# Shaping a minibinder for BsaA

The target is BsaA, a glutathione peroxidase homolog from Staphylococcus epidermidis. Its binding site is built mostly from loops that mix hydrophobic and polar side chains.

Target sequence: MSIYDIAVENYDGSTYLLKRYKGKVLIIVNTATNCTLNDQFNKLEMLYKKYHKYGLEILSFPCNDFNNQEPGLIKDIYRVYKYKFGITFPIHAKINVNGEHEHPLYTLLKCKQPGLFGSQIKWNFTKFVVDQQGNIVKRFLPCDNPNQMEKLIRQLLK

Starting binder, 70 residues: ETEVANLLEASEDMALFWFRREGSPQAEPLALETKGSTLEDIEEKLKKKGLVLAFESEEEYEKFKEVLSR

Co-folded model of the target and the binder:
Amino acid sequence: MSIYDIAVENYDGSTYLLKRYKGKVLIIVNTATNCTLNDQFNKLEMLYKKYHKYGLEILSFPCNDFNNQEPGLIKDIYRVYKYKFGITFPIHAKINVNGEHEHPLYTLLKCKQPGLFGSQIKWNFTKFVVDQQGNIVKRFLPCDNPNQMEKLIRQLLK
Amino acid sequence: ETEVANLLEASEDMALFWFRREGSPQAEPLALETKGSTLEDIEEKLKKKGLVLAFESEEEYEKFKEVLSR
């Protein structure tokens, strides 16, 4: 199964296939506003602003799976993303990333990049990088230095 | 006084743990730099924070030691 065959839902309920991003480098990230790691929103936005014009997209998926840190309705969550954290990259509907109700996108991501200590998503702000051909090329820990991810992004966008 | 740090994941430079203070409704993440550290070094860093490192299995323990030795 190609990542481009997967449908995702925007914050507003509209759906689309990821194939619209063919030729782009993607960062796919599960996010939460009430997480102590939420300073990563700023770091992700800085990357987006720097590389979006060169073909980077960042796809955020609000997720309440970890410690109930993304509760509530997507409308309220979206406002926090936009107005508290200043996010300009795409914000999607809330999803599950593990378990019986995990989104098919995360089933594929985990299959292709399973991590060293099991495939399950371990915390908020886990990142997957997808190349311009739809290959899922790397998984980054929530705490990994964003410079490592930026280096890979630069290499892929060349 | 002493809570358990549970390994979540590790890379060659970083390890991610979680722990929960007694009475707290929320687990807390903790990241430690691992580059150039032995298991004993990591255990001492955790001890200074009031945490004891626990592994779910012998396989997890051995794998973590292997990551640290890189």

On the target, L116, F117, W123 and the stretch from L141 to C143 offer nonpolar surface, while N67, Q69, D144 and Q148 offer hydrogen bonds. All structures and binding effects here are inferred by computation, not observed in experiments. Each trial makes one or more swaps in the current lead, the best binder so far, which at first is the starting design.

## The binder's strands

What happens with A15->L, where the alanine on the binder's second strand only grazes target C143? The variant is less likely to bind, by the model. It has no reliable predicted pose, so contacts cannot explain why.

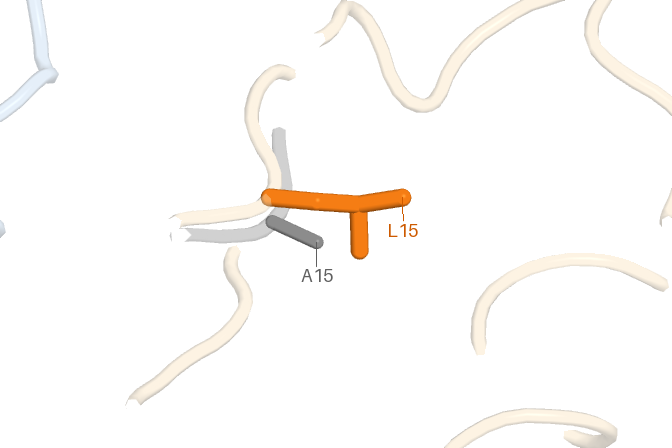
A15->L, with the old side chain gray and the new one orange; target residues, blue elsewhere, are too distant to be drawn. The close-ups each come from a single predicted structure, whose polar contacts are dashed; the text goes by what most predictions agree on, which may be fewer bonds.

How about P29->M, replacing a third-strand proline that rests against target W123? The model finds binding about as likely as before, and the proline stays. Where the methionine sits is uncertain.

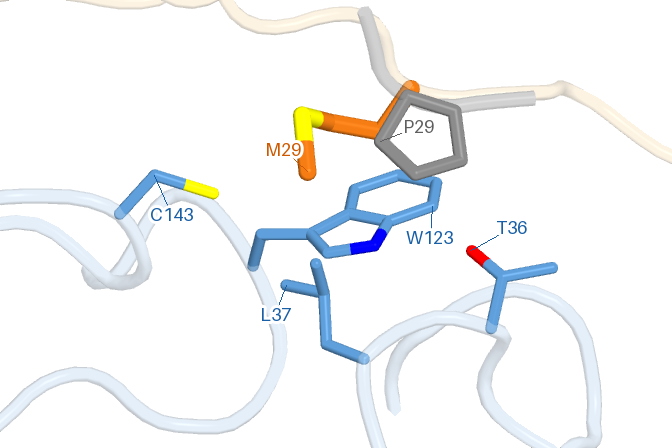
P29->M beside target T36, L37, W123 and C143.

On the first strand, A10 lightly brushes target L116, F117 and L141, so what does A10->L do? Binding becomes less likely, by the model. No dependable pose emerges, though one possibility is that leucine needs more room than this spot offers.

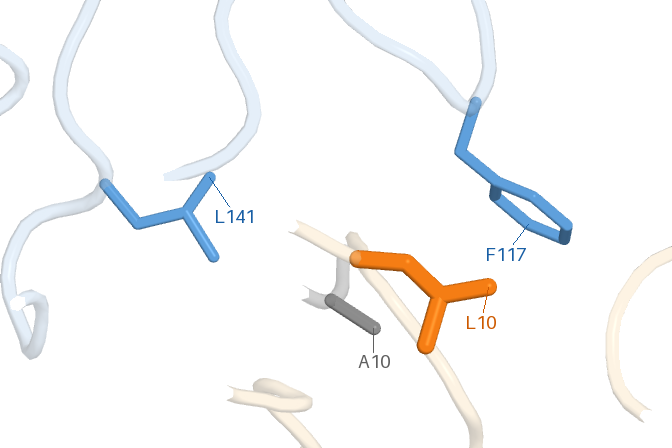
A10->L with target F117 and L141.

Back at the alanine that grazes target C143, what comes of A15->W? By the model, this design is less likely to bind, and its placement is unclear. Together, the leucine and tryptophan results suggest that position 15 suits a small residue.

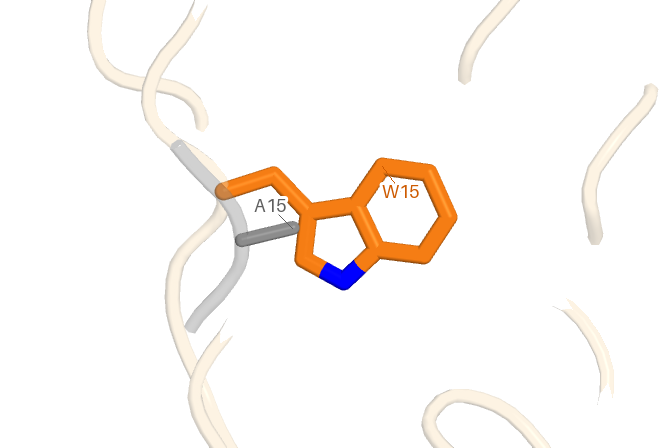
A15->W, with no target residue near enough to show.

## The loops and their neighbors

Binder M14 lies against target C143, loop residue A27 makes a backbone hydrogen bond to target N67, and E60 on the second helix meets target F117. What follows from M14->V, A27->P and E60->D together? The model makes the trio less likely to bind. There is no trustworthy pose, and no single swap can be blamed.

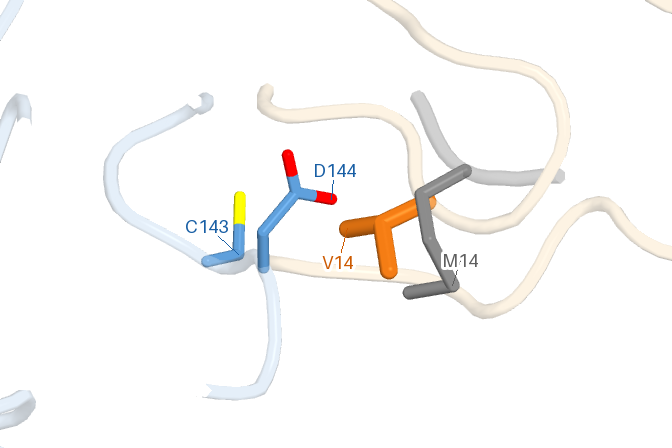
M14->V near target C143 and D144.

Binder S11, in a loop, hydrogen-bonds to target D144. What if S11->N joins M14->S and A27->P, at the contacts with target C143 and N67? The modelled chance of binding hardly moves, so the current lead stands. N11 keeps the bond to target D144 and touches L141, S14 also bonds to D144, and P27 retains the backbone bond to N67. New polar contacts may offset the lost methionine packing.

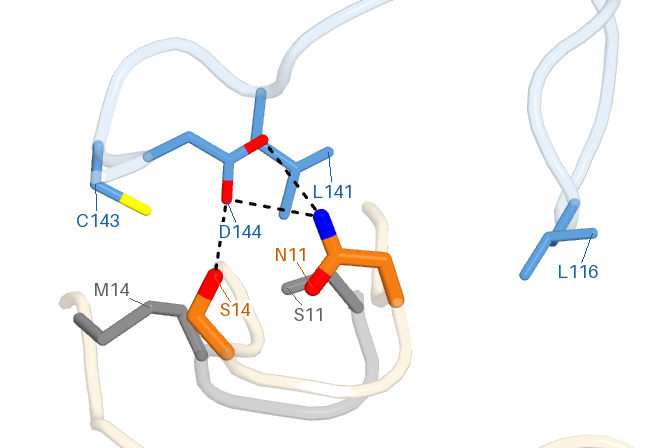
S11->N and M14->S among target L116, L141, C143 and D144.

Binder Q26, also in a loop, hydrogen-bonds to target N67 and Q69. How does Q26->E fare alongside M14->V and A27->Y, again at the contacts with target C143 and N67? This combination is less likely to bind, by the model, and cannot be placed with confidence. Both designs carrying V14 fall behind, but neither isolates it.

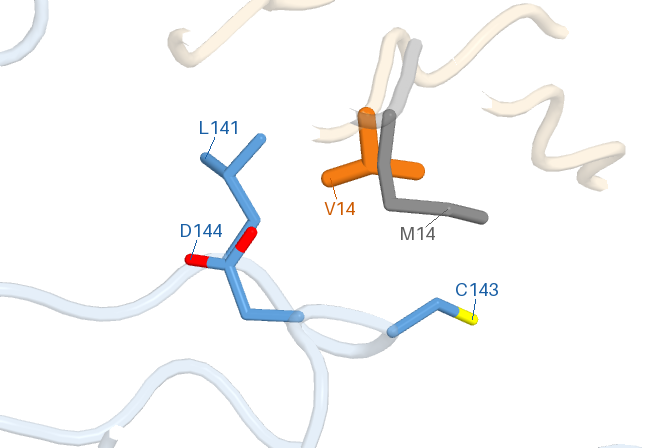
M14->V with target L141, C143 and D144.

Binder P25 skims target N67, A27 bonds to it, and the terminal R70 has no lasting target contact. What do P25->E, A27->P and R70->Q achieve? Predicted binding is about equally likely, and none is kept. P27 preserves the backbone bond, while E25 and Q70 find no steady partner, which may be why little changes.

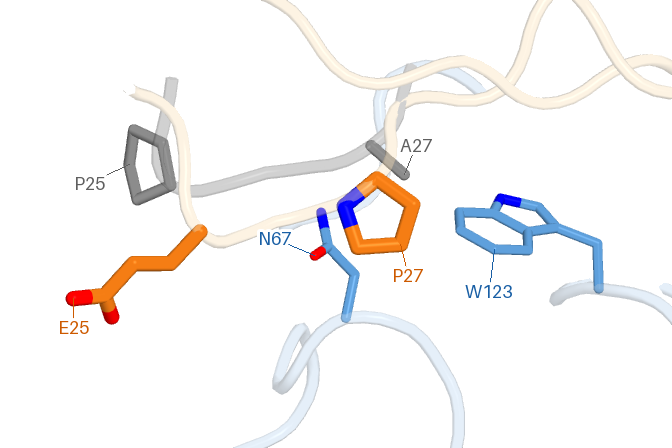
A27->P and P25->E near target N67 and W123.

## The nonpolar surface around target F117 and W123

Binder A10 sits at the edge of target L116, F117 and L141, P29 meets target W123, and V67 on the second helix meets target F117. What is the effect of A10->K, P29->F and V67->W? The result is less likely to bind, by the model. All three add bulk, so crowding is plausible, but the pose is too uncertain to tell.

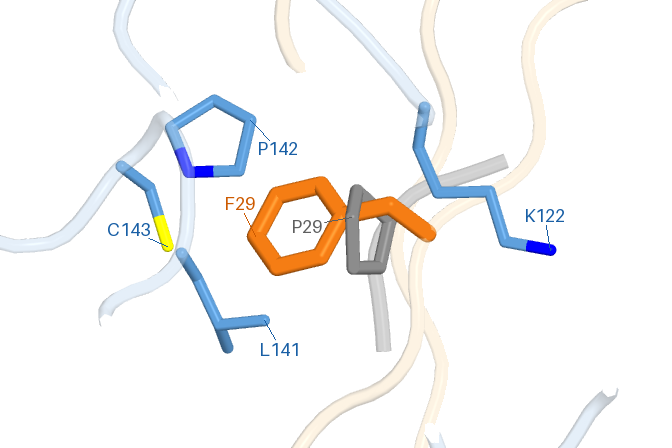
P29->F, with the old binder laid onto the new pose, near target K122, L141, P142 and C143.

In the strands, binder L8 touches target W123 and makes a backbone bond to K122, L16 covers target P142 and C143, and A31 also meets C143. What about L8->W, L16->W and A31->L? The model judges binding less likely and settles on no clear pose. The larger side chains may overfill a surface already in contact.

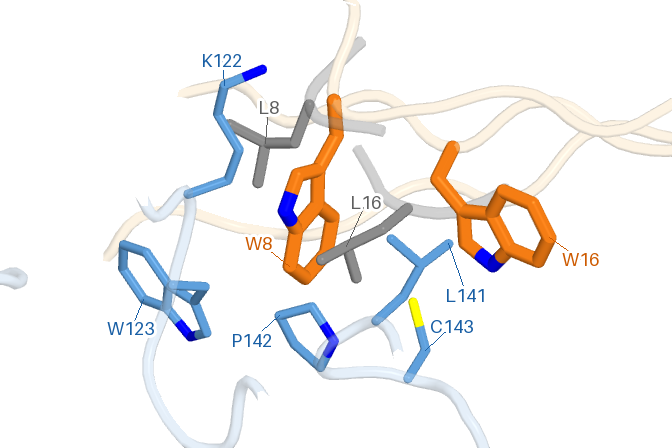
L8->W and L16->W with target K122, W123, L141, P142 and C143.

First-strand L7 leans on target F117, so how does L7->F turn out? The design is far more likely to bind, by the model, and becomes the current lead. F7 still presses on target F117, and two aromatic rings may fit together better than a leucine and a ring. Elsewhere, binder E9 now touches target K122 and binder W18 reaches target W123. The backbone bond from L8 to target K122 disappears, as do E9's bonds to the backbone of target L116 and F117, which suggests that packing can outweigh hydrogen bonds here.

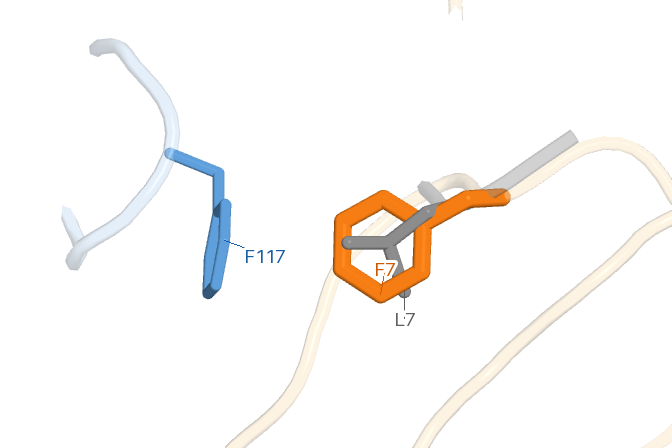
L7->F beside target F117.

## Binder loops, the second helix and nearby strands

With F7 in place, binder A27 rests against target N67 and W123. What does A27->I bring? Binding is about as likely, by the model, so alanine remains. I27 keeps that packing and adds backbone bonds to target N67 and Q69, but binder Q26 loses its bonds to the same pair, perhaps an even trade.

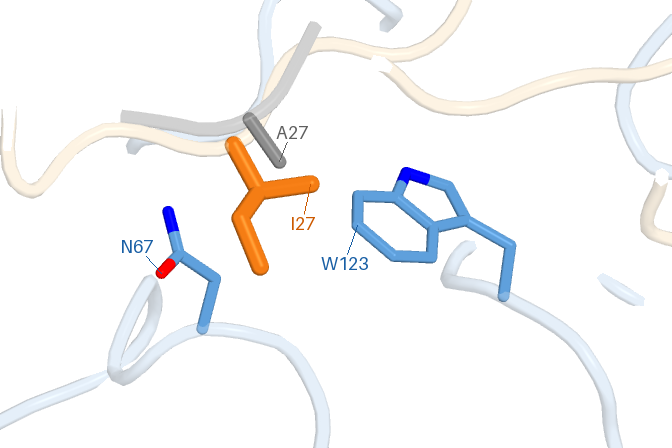
A27->I with target N67 and W123.

Binder E60 now only skims target F117, so what does E60->D do alone? By the model, the variant is slightly more likely to bind, and the swap is carried forward. Aspartate keeps the negative charge on a shorter side chain and makes fuller contact with target F117, possibly a neater fit. A swap from an unfavorable combination can thus help in another setting.

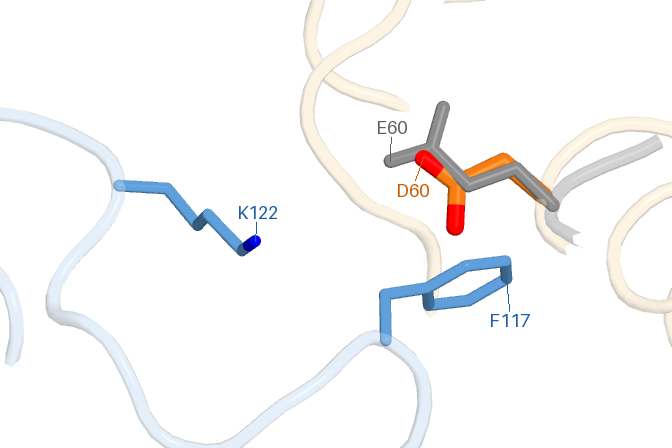
E60->D near target F117 and K122.

Binder W18 on the second strand contacts target W123, Q26 bonds to target N67 and Q69, and third-strand E33 has no stable target partner. Where do W18->V, Q26->N and E33->P take the design? It is slightly more likely to bind, by the model, and all three enter the current lead. V18 still reaches target W123, N26 merely brushes N67, and P33 has no steady contact. These contacts do not explain the gain, and no one swap can claim it.

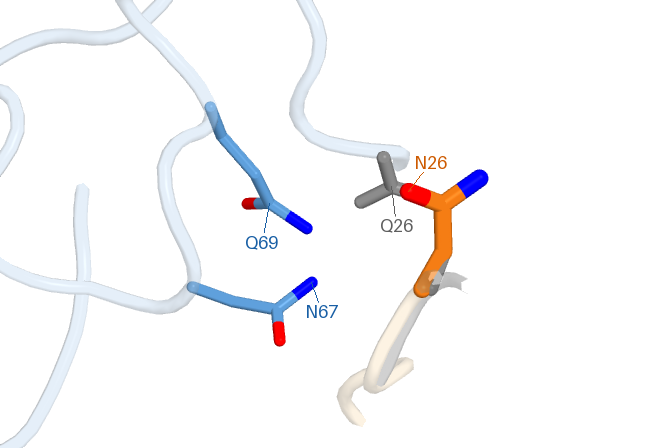
Q26->N beside target N67 and Q69.

Binder A27 now nestles against target N67 and W123, with a backbone bond to Q69. What does A27->S change? The model finds the serine version less likely to bind. S27 makes a backbone bond to target N67 but loses alanine's contacts. Binder L8, R20 and P29 also give up contacts with target W123, N67 and L37, respectively. A polar hydroxyl may suit this spot poorly, given that nonpolar isoleucine and proline are tolerated.

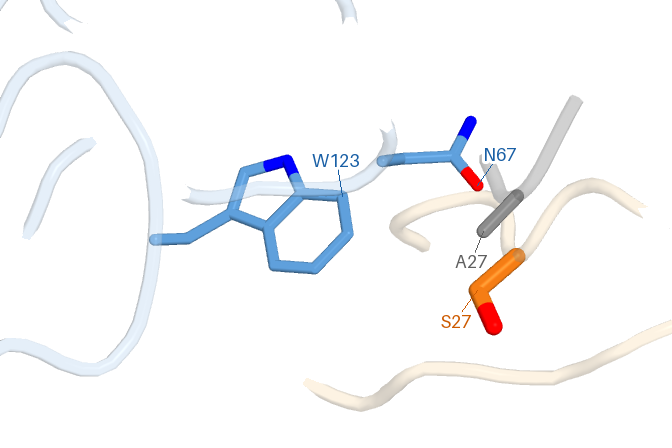
A27->S with target N67 and W123.

Binder N26 grazes target N67, K63 touches target F117 and bonds to the backbone of L116, and binder V67 lightly meets both. How do N26->L, K63->T and V67->M compare? The computed likelihood of binding is much the same, and the current lead holds. L26 remains peripheral, T63 keeps only the packing, and M67 settles against target L116 and F117. Added packing may balance lost hydrogen bonds, including that from binder D13 to target Q148.

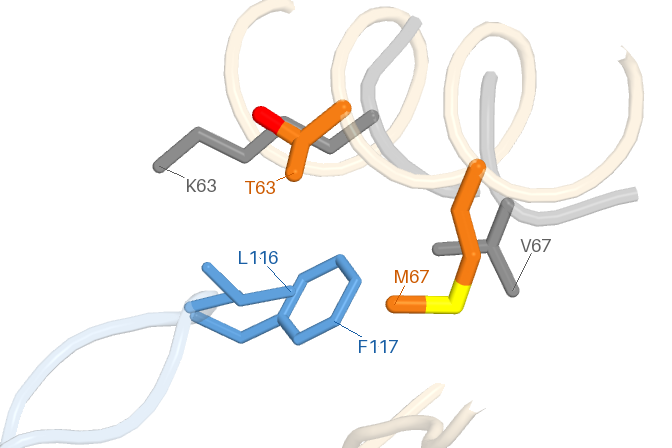
K63->T and V67->M beside target L116 and F117.

What does N26->Q do by itself, where asparagine scarcely reaches target N67? The design is about as likely to bind, by the model, so N26 stays. The longer glutamine restores the hydrogen bonds to target N67 and Q69, suggesting that they add little, perhaps because water serves these groups equally well.

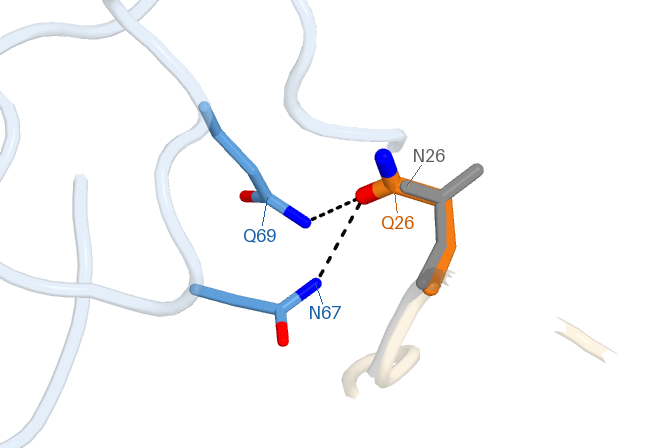
N26->Q with target N67 and Q69.

## The whole interface

The best design carries L7->F, W18->V, Q26->N, E33->P and E60->D. By the model, it is far more likely to bind than the starting design, although its interface is predicted with only moderate confidence.

Final sequence: ETEVANFLEASEDMALFVFRREGSPNAEPLALPTKGSTLEDIEEKLKKKGLVLAFESEEDYEKFKEVLSR

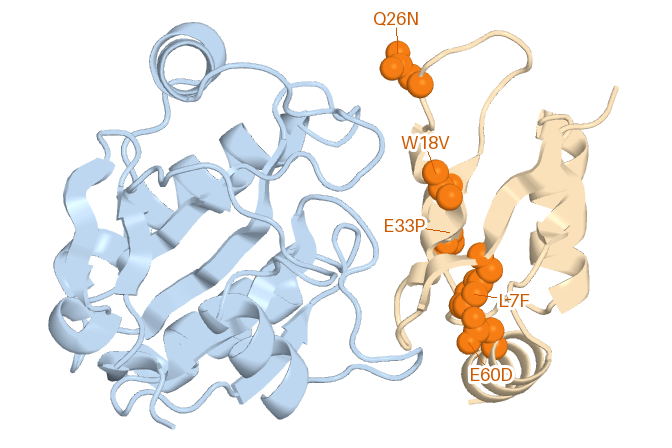
The final complex, with the target pale blue, the binder pale orange and the side chains that differ from the start as orange spheres.

Above all, the predictions favor phenylalanine at binder position 7 against target F117, with a smaller benefit from a short aspartate at 60. Nonpolar binder residues cover much of the remaining site: L8, V18 and P29 on target W123, and M14, L16 and A31 on target C143. Position 27 appears to suit a nonpolar residue such as alanine. Polar binder residues S11, D13 and R20 supply hydrogen bonds to target D144, Q148 and N67, respectively, while position 26 is forgiving.

The predictions disfavor bulky residues at binder positions 10 and 15, serine at 27, and enlarging several interface residues on the strands at once. On this target, they seem to reward well-fitted packing more than extra size or extra hydrogen bonds.